# Nanobody design against a Planctomycetaceae tetratricopeptide repeat protein

A phenylalanine on one helix lies at the center of this site on a Planctomycetaceae tetratricopeptide repeat protein, with acidic loop residues nearby. The binder is a nanobody. All structures here are modeled, so every effect on binding is a prediction rather than a measurement.

Target sequence: MAAEDQIYDEALKLKEAGDIEAAVAKWFEGIELNPNHAITHSALAVHLHRLGRKEEAVKHAKRVTEIEPNDAFSFTQLSVICQRCGLIPEAEEAMARAHMISGHRH

Starting nanobody: QVQLVESGGGLVQAGGSLRLSCVVSGSVSSNVNFGWYRQAPGKQRELVAAILGSGFLYYVDSVKGRFTISKDNAKKTVYLQMNSLKPEDTADYFCNLYLSGPRYLDVWGQGTQVTVSS

In silico complex, binder last:
């Protein structure tokens, strides 16, 4: 198991214990170790938005789509985060991308 | 050898409720993403709800407030609770398990039919 995966799991335990701030801090440690760790960026997008740090949440959601450009779920997440942040054209573009990717999977 | 088996579909009157289940067999990482998709006759398959490995939840606008995705890790089961059903919810519903990258997974169940009568 890579070190960033261990850090991710530690952060998840902190989140499950209710300490969202500590979980986010731990996920940032994971990003410093591996800036391309997609699931950590995904978790940061979710939880930074919960903490009201909306611009950062969008940044991390965008990063997931850059790391995994063929993952429809990464674009779905970006769309929702953008919508919640009032970035409507960006949300629509991301969802169109997610639908295009999903249409090629079956 | 990961497999998904959906159940819980059926015929229901508009306004009614159904709970779909998707049972996972085999061993999977906690990082996997789950989606419920639906496909109505003559339409493309659309993502209805998702629960990502990170805990992120997605719902298509047409089901927000009515459908709830959840998972029970101990039972290795993902649920879709569907309330206030409408005839336009009629479709074949599929569970998908997905993970990109070197441990790529893209597993589909065989589907369960939901028919909502007016």
């Amino acid at each position: 198991m890579a070190a960033e995966d261990q850090i991710y799991d530690e952060a998840l335990k902190l989140k499950e214990a209710g300490d969202i701030e500590a979980a986010v801090a731990k996920w940032f440690e994971g990003i410093e170790l591996n800036p391309n760790h997609a699931i950590t960026h995904s978790a940061l997008a979710v939880h930074l938005h919960r903490l009201g740090r909306k611009e950062e949440a969008v940044k991390h959601a965008k990063r997931v789509t850059e790391i995994e450009p063929n993952d429809a779920f990464s674009f779905t997440q970006l769309s929702v985060i953008c919508q919640r942040c009032g970035l409507i054209p960006e949300a629509e573009e991301a969802m169109a991308r997610a639908h295009m990717i999903s249409g090629h999977r079956h | 050898q990961v497999q998904l088996v959906e159940s819980g579909g059926g015929l229901v009157q508009a306004g009614g409720s159904l709970r779909l289940s998707c049972v996972v067999s085999g061993s999977v990482s906690s990082n996997v993403n789950f989606g419920w998709y639906r496909q109505a006759p003559g339409k493309q398959r659309e993502l209805v709800a998702a629960i990502l490995g990170s805990g992120f939840l997605y719902y298509v606008d047409s089901v927000k407030g009515r459908f709830t995705i959840s998972k029970d890790n101990a039972k290795k089961t993902v649920y879709l609770q569907m309330n206030s059903l409408k005839p336009e919810d009629t479709a074949d519903y599929f569970c998908n398990l997905y993970l990109s990258g070197p441990r790529y997974l893209d597993v589909w169940g065989q589907g369960t039919q939901v028919t909502v009568s007016s």

Numbering runs sequentially along each chain, without an antibody scheme. At the outset, all three of the nanobody's binding loops (CDR1, CDR2 and CDR3) and its framework touch that phenylalanine, the target's Phe73. Every change is made to the nanobody, and each design is compared with its parent sequence, the best one so far.

1. Would the Leu99Arg/Ser100Lys design be predicted to bind less well than the parent sequence? Yes, less well. In the parent's CDR3, Leu99 has no steady contact, while Ser100 hydrogen-bonds to the target's Glu68. Positive charges might seem to suit that acidic neighbor, but the design finds no reliable pose, and neither change can be blamed alone.

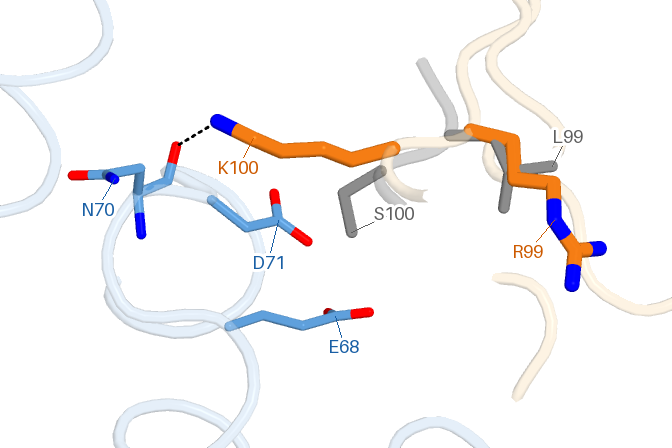
Leu99Arg/Ser100Lys near the target's Glu68, Asn70 and Asp71, with old side chains gray, new ones orange and target residues blue. Dashes in these pictures mark polar contacts in a single prediction; only those that persist from model to model count as bonds in the text.

2. Compared with the parent sequence, does Ser54Ala improve predicted binding? No, it declines. Ser54 in CDR2 hydrogen-bonds to the target's Ser42 and rests against Ser42 and Ala43. With alanine, the nanobody's placement becomes uncertain, suggesting that the missing hydroxyl helps anchor this loop.

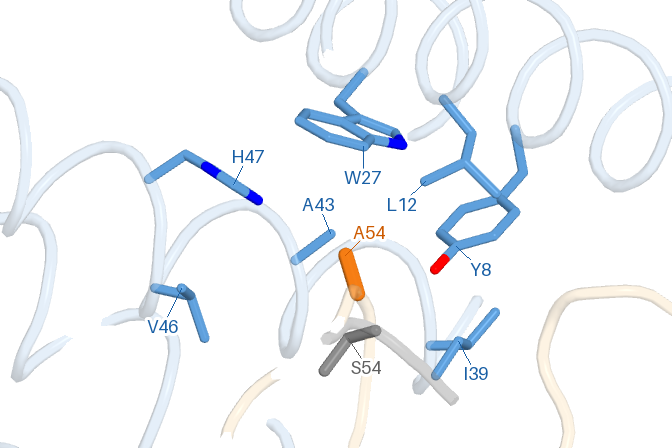
Ser54Ala with target residues including Ile39, Ala43 and Val46.

3. True or false: with Gly35Tyr/Gly53Ala, the nanobody is no longer predicted to bind as well as the parent sequence. True, it binds far less well in the model. Gly35 in CDR1 grazes the target's Phe73, and Gly53 in CDR2 grazes its Tyr8 and Ile39. No dependable pose emerges, perhaps because one or both sites lack room for a side chain.

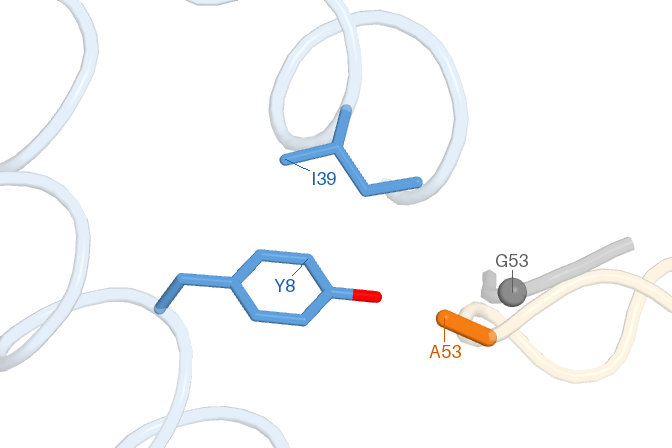
Gly53Ala beside the target's Tyr8 and Ile39.

4. Weaker or stronger: predicted binding with Asn33Asp/Gly53Ala? Much weaker. Asn33 in CDR1 lies against the target's Phe73, and the new design has no convincing pose. Aspartate could be repelled by the target's nearby Asp71, but the alanine at 53 could equally be responsible.

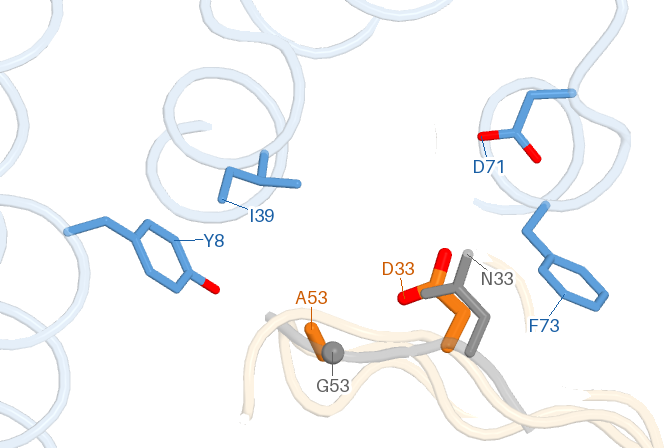
Asn33Asp/Gly53Ala with the target's Tyr8, Ile39, Asp71 and Phe73.

5. Any predicted binding penalty from Tyr98Phe/Asp106Thr? None; it's a bonus, and this becomes the parent sequence. In CDR3, Tyr98 touches the target's Asp71, Phe73 and Arg105, whereas Phe98 leaves Arg105 and adds Glu68 and Asn70. Thr106 gives up aspartate's salt bridge to Arg105 and has no steady partner. The nanobody's Asn33 gains a hydrogen bond to Asp71, and its framework Tyr37 trades a bond to Arg105 for packing against Phe73 and Ser102, though some other framework contacts go. This rearrangement may outweigh the lost salt bridge, but the pair doesn't show which change helps.

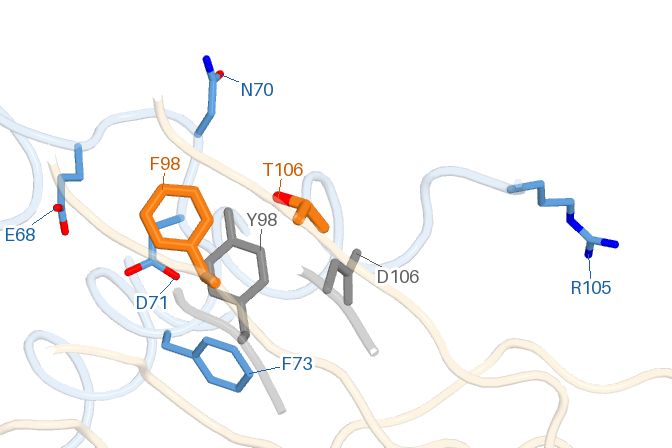
Tyr98Phe/Asp106Thr with the target's Glu68, Asn70, Asp71, Phe73 and Arg105.

6. Does Gly35Tyr leave predicted binding intact? No, it impairs it severely. Glycine just brushes the target's Phe73, and tyrosine leaves the nanobody without a reliable pose. This change is thus harmful by itself, probably because its ring takes space that Phe73 needs.

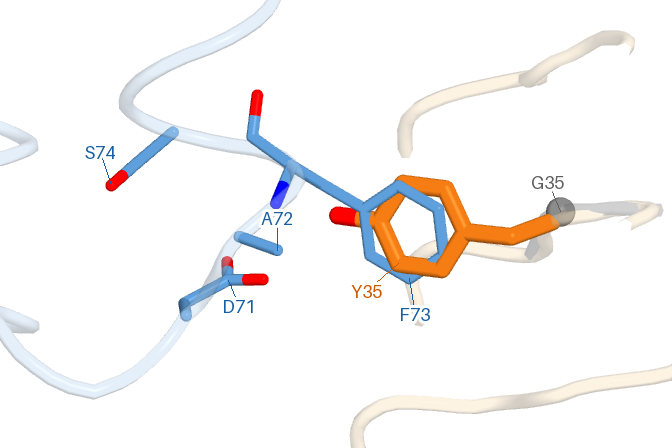
Gly35Tyr laid onto the earlier design's pose, near the target's Asp71, Ala72, Phe73 and Ser74.

7. Would the Phe98Tyr design be expected to bind less well than the parent sequence? No, better, and it becomes the new parent. Tyrosine keeps the ring's contacts with the target's Glu68, Asn70, Asp71 and Phe73 and adds a hydrogen bond to Glu68, a likely source of the gain. Only Asp106Thr now differs from the start, so that change is favorable in its own right.

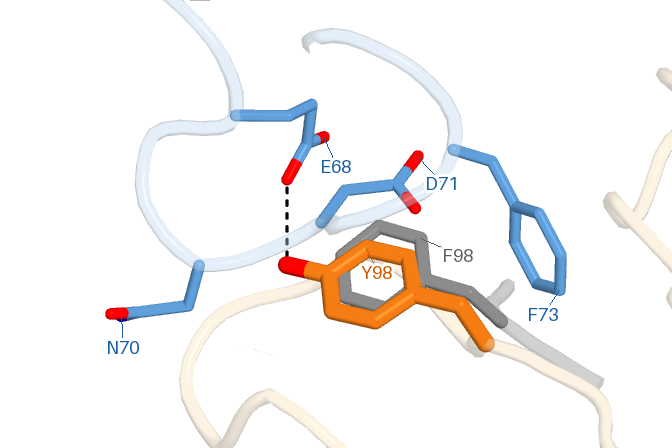
Phe98Tyr among the target's Glu68, Asn70, Asp71 and Phe73.

8. Does Tyr98Ser improve on the parent sequence's predicted binding? No, binding declines. Serine hydrogen-bonds to the target's Asp71 and still touches Phe73, but loses tyrosine's contacts with Glu68 and Asn70. Other CDR3 residues pick up contacts, apparently too little to replace the ring.

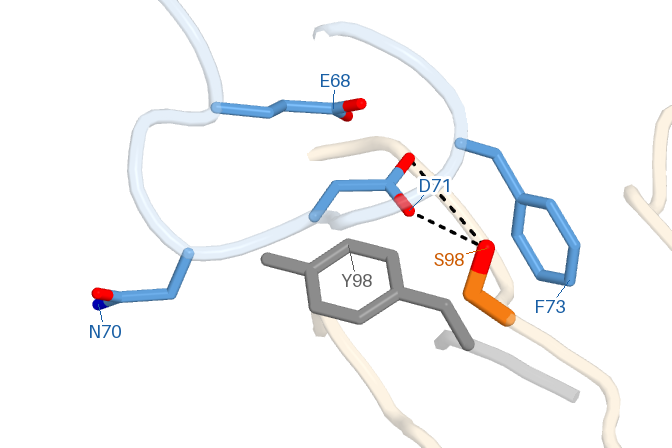
Tyr98Ser with the target's Glu68, Asn70, Asp71 and Phe73.

9. True or false: Gly35Leu is predicted to bind less well than the parent sequence. True, by a wide margin. Leucine does press against the target's Phe73, which glycine only skims, but the pose shifts. The nanobody's Asn33 and Tyr37 both lose Phe73, and Asn33 loses its bond to Asp71. As with tyrosine, bulk here seems to displace better contacts.

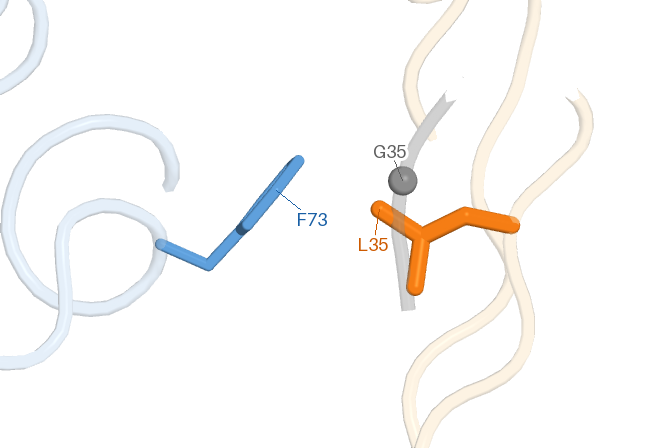
Gly35Leu next to the target's Phe73.

10. Weaker or stronger in the model: the nanobody with Asn33Ile? Far weaker. Asparagine both touches the target's Phe73 and hydrogen-bonds to Asp71. Isoleucine's branched, nonpolar side chain cannot make that bond, which may explain why no trustworthy pose appears.

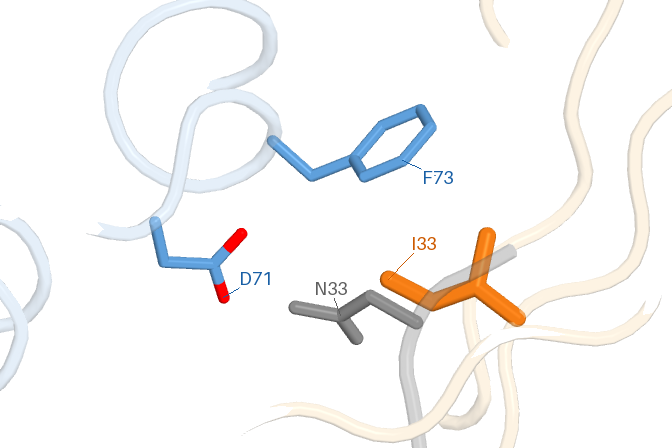
Asn33Ile beside the target's Asp71 and Phe73.

11. Any predicted penalty from Phe56Trp? Yes, a large one. Phe56 in CDR2 sits against the target's Val46, Gln77 and Val80. With tryptophan, the nanobody adopts a different pose, where this residue meets the target's Phe75 and Arg97. The larger ring probably doesn't fit the original patch.

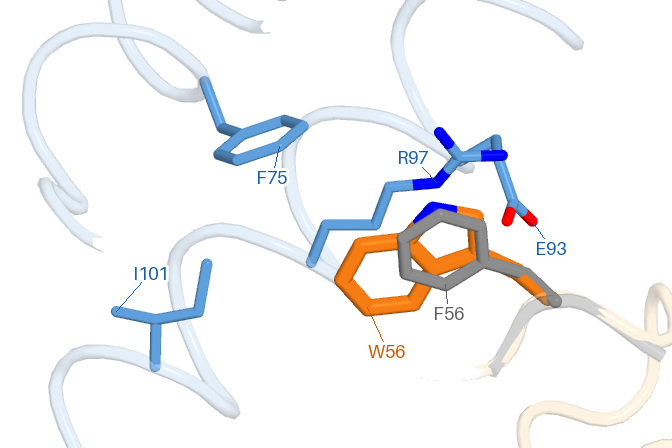
Phe56Trp with the old binder laid onto the new pose, near the target's Phe75, Glu93, Arg97 and Ile101.

12. Does Asn33Lys/Tyr98Lys leave predicted binding intact? No, it is badly impaired. The pair replaces the residues that hydrogen-bond to the target's Asp71 and Glu68, both of which also touch Phe73, and no credible pose remains. Opposite charge seems a poor substitute for fit, although the two effects can't be separated.

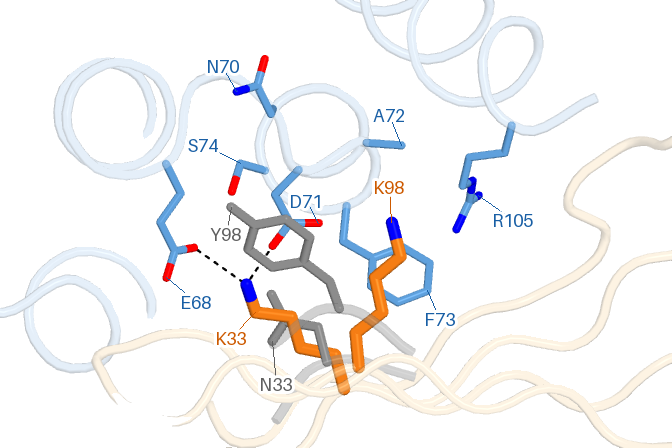
Asn33Lys/Tyr98Lys with target residues including Glu68, Asp71, Phe73 and Arg105.

13. Would Leu52His be predicted to bind less well than the parent sequence? Yes, far less well. Leu52 in CDR2 nestles against the target's Phe73 and Gln77, while the histidine design has no settled placement. A flat, polar ring presumably suits this spot less than leucine's nonpolar branch.

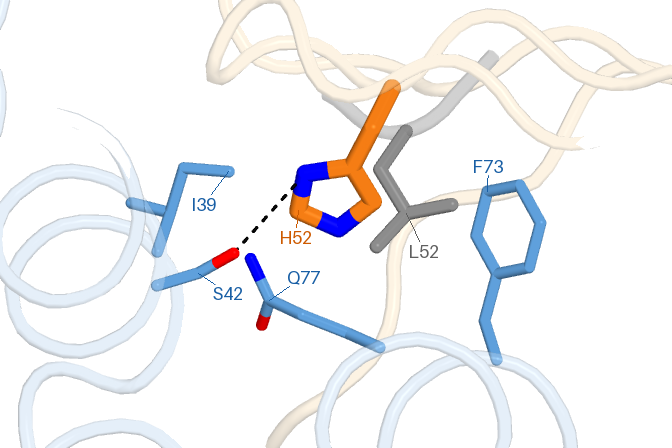
Leu52His near the target's Ile39, Ser42, Phe73 and Gln77.

14. Compared with the parent sequence, does Leu52Gly/Tyr58Phe improve predicted binding? No, it falls steeply, with no reliable pose. Glycine removes the side chain touching the target's Phe73 and Gln77. Tyr58, also in CDR2, lies against the target's Thr76, Val80 and Met95, and phenylalanine drops only its hydroxyl. Losing leucine looks the likelier cause, but this pair cannot establish it.

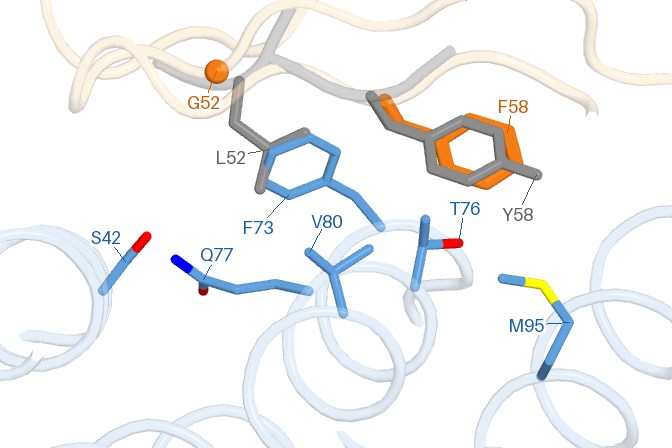
Leu52Gly/Tyr58Phe with target residues including Phe73, Thr76, Gln77, Val80 and Met95.

15. True or false: with Phe34Asn, predicted binding falls below that of the parent sequence. False; it is about the same, and the parent is kept. Either residue at this CDR1 position hardly reaches the target's Phe73, which may explain the tolerance. Elsewhere, the nanobody's Asn96 gains contact with Phe73 as its Tyr98 loses it.

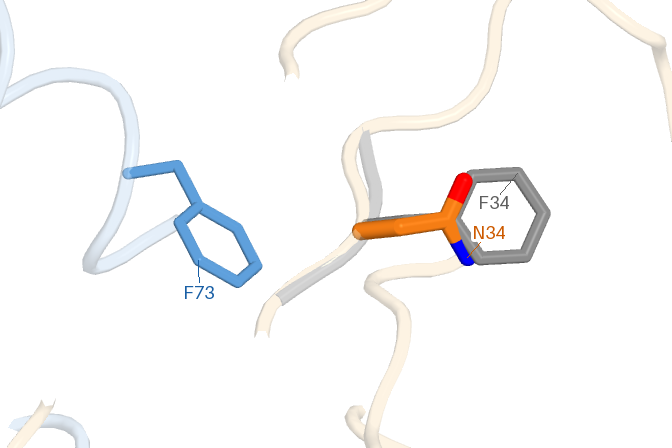
Phe34Asn near the target's Phe73.

16. Weaker or stronger: predicted binding with Leu52Ala/Ser100Arg? Much weaker. Alanine shortens the side chain lying against the target's Phe73 and Gln77, and arginine replaces the small serine bonded to its Glu68. The pose becomes uncertain. Both positions figure in earlier setbacks, so either change could contribute.

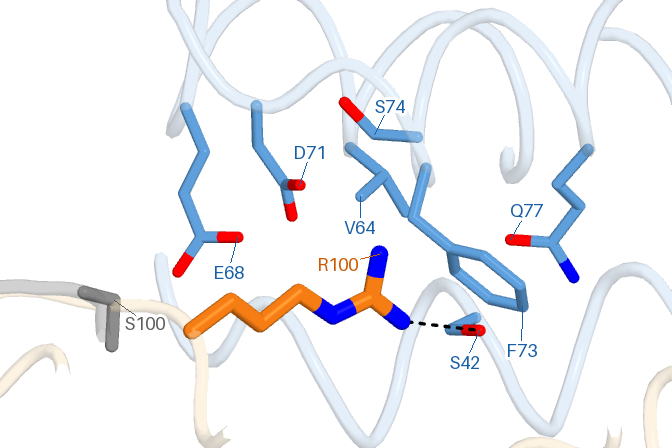
Ser100Arg with target residues including Glu68, Asp71, Phe73 and Gln77.

17. Any predicted binding penalty from Arg103Asn? None; it's a gain, and the change is carried forward. Neither residue at this CDR3 position holds a steady target contact. The hydrogen bond to the target's Glu68 passes from the nanobody's Ser100 to its Gly101 backbone, and its Asn96 gains contact with Phe73. The benefit may therefore come indirectly, through loop shape.

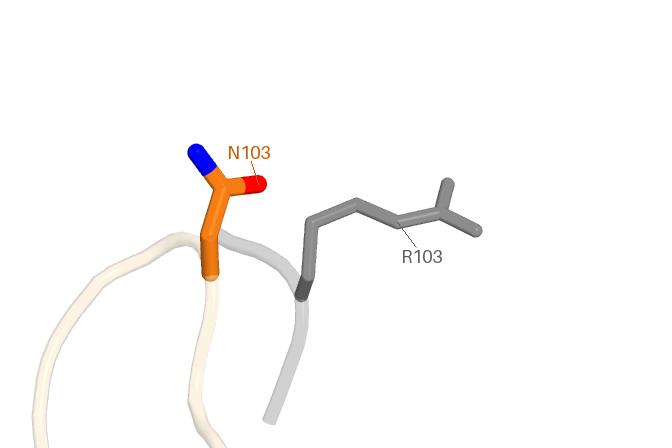
Arg103Asn, with no target residue close enough to be drawn.

18. Does Tyr98Asn leave predicted binding intact? No, it impairs it greatly. Like serine, asparagine bonds to the target's Asp71 and touches Phe73 but forfeits Glu68 and Asn70, and new bonds elsewhere don't compensate. This again points to the ring's value, though the contacts don't explain why the drop is so large.

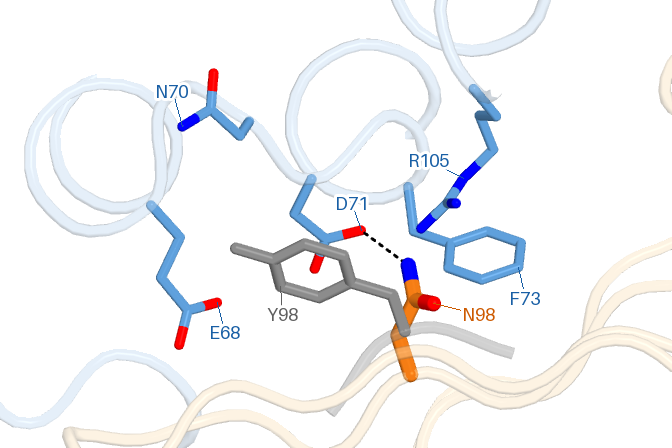
Tyr98Asn with the target's Glu68, Asn70, Asp71, Phe73 and Arg105.

19. Would Asn33His be expected to bind less well than the parent sequence? Yes, far less well, with no dependable pose. Histidine can form hydrogen bonds, but its ring may not fit where asparagine bonds to the target's Asp71 and touches Phe73. Together with the isoleucine result, this suggests that both shape and polarity matter.

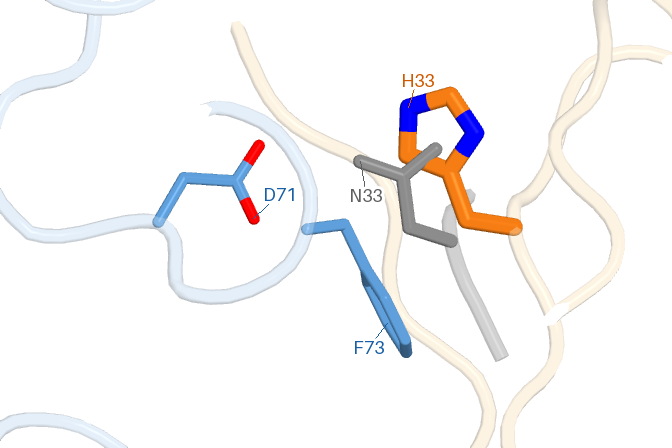
Asn33His beside the target's Asp71 and Phe73.

The best design overall is design 17, which differs from the start by Arg103Asn/Asp106Thr. Its interface is modeled with confidence, and it is predicted to bind far better than the starting nanobody.

Final nanobody: QVQLVESGGGLVQAGGSLRLSCVVSGSVSSNVNFGWYRQAPGKQRELVAAILGSGFLYYVDSVKGRFTISKDNAKKTVYLQMNSLKPEDTADYFCNLYLSGPNYLTVWGQGTQVTVSS

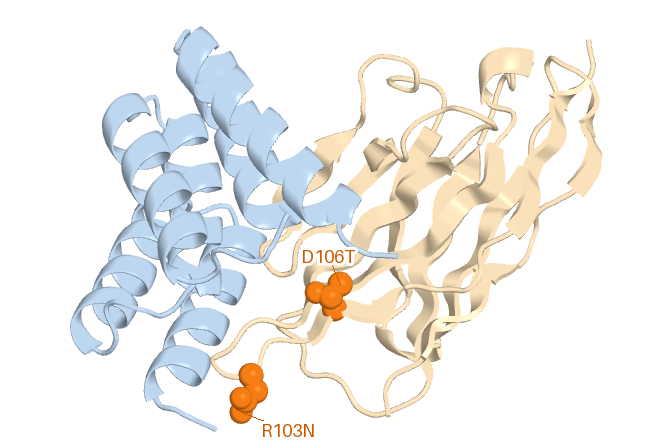
The whole final complex, with the target pale blue, the nanobody pale orange and the side chains that differ from the start as orange spheres.

The predictions favor a close fit around the target's Phe73: leucine at nanobody position 52, glycine at 35 to leave room, and asparagine at 33, which also bonds to the target's Asp71. At 98 they favor tyrosine, whose ring spans the acidic loop and Phe73 while hydrogen-bonding to Glu68. In CDR2, they favor serine at 54 to bond with the target's Ser42, and phenylalanine at 56 against its Val46, Gln77 and Val80. The nanobody's Tyr58 covers the target's Thr76, Val80 and Met95, though it is never changed alone.

At 103 and 106, neutral polar residues are preferred to the original charged ones, even at the cost of a salt bridge. The models argue against bulk at 35, a larger ring at 56, small polar residues at 98 and replacing Asn33 or Leu52. Every design that adds positive charge near the acidic loop also fares worse, although each carries a second change.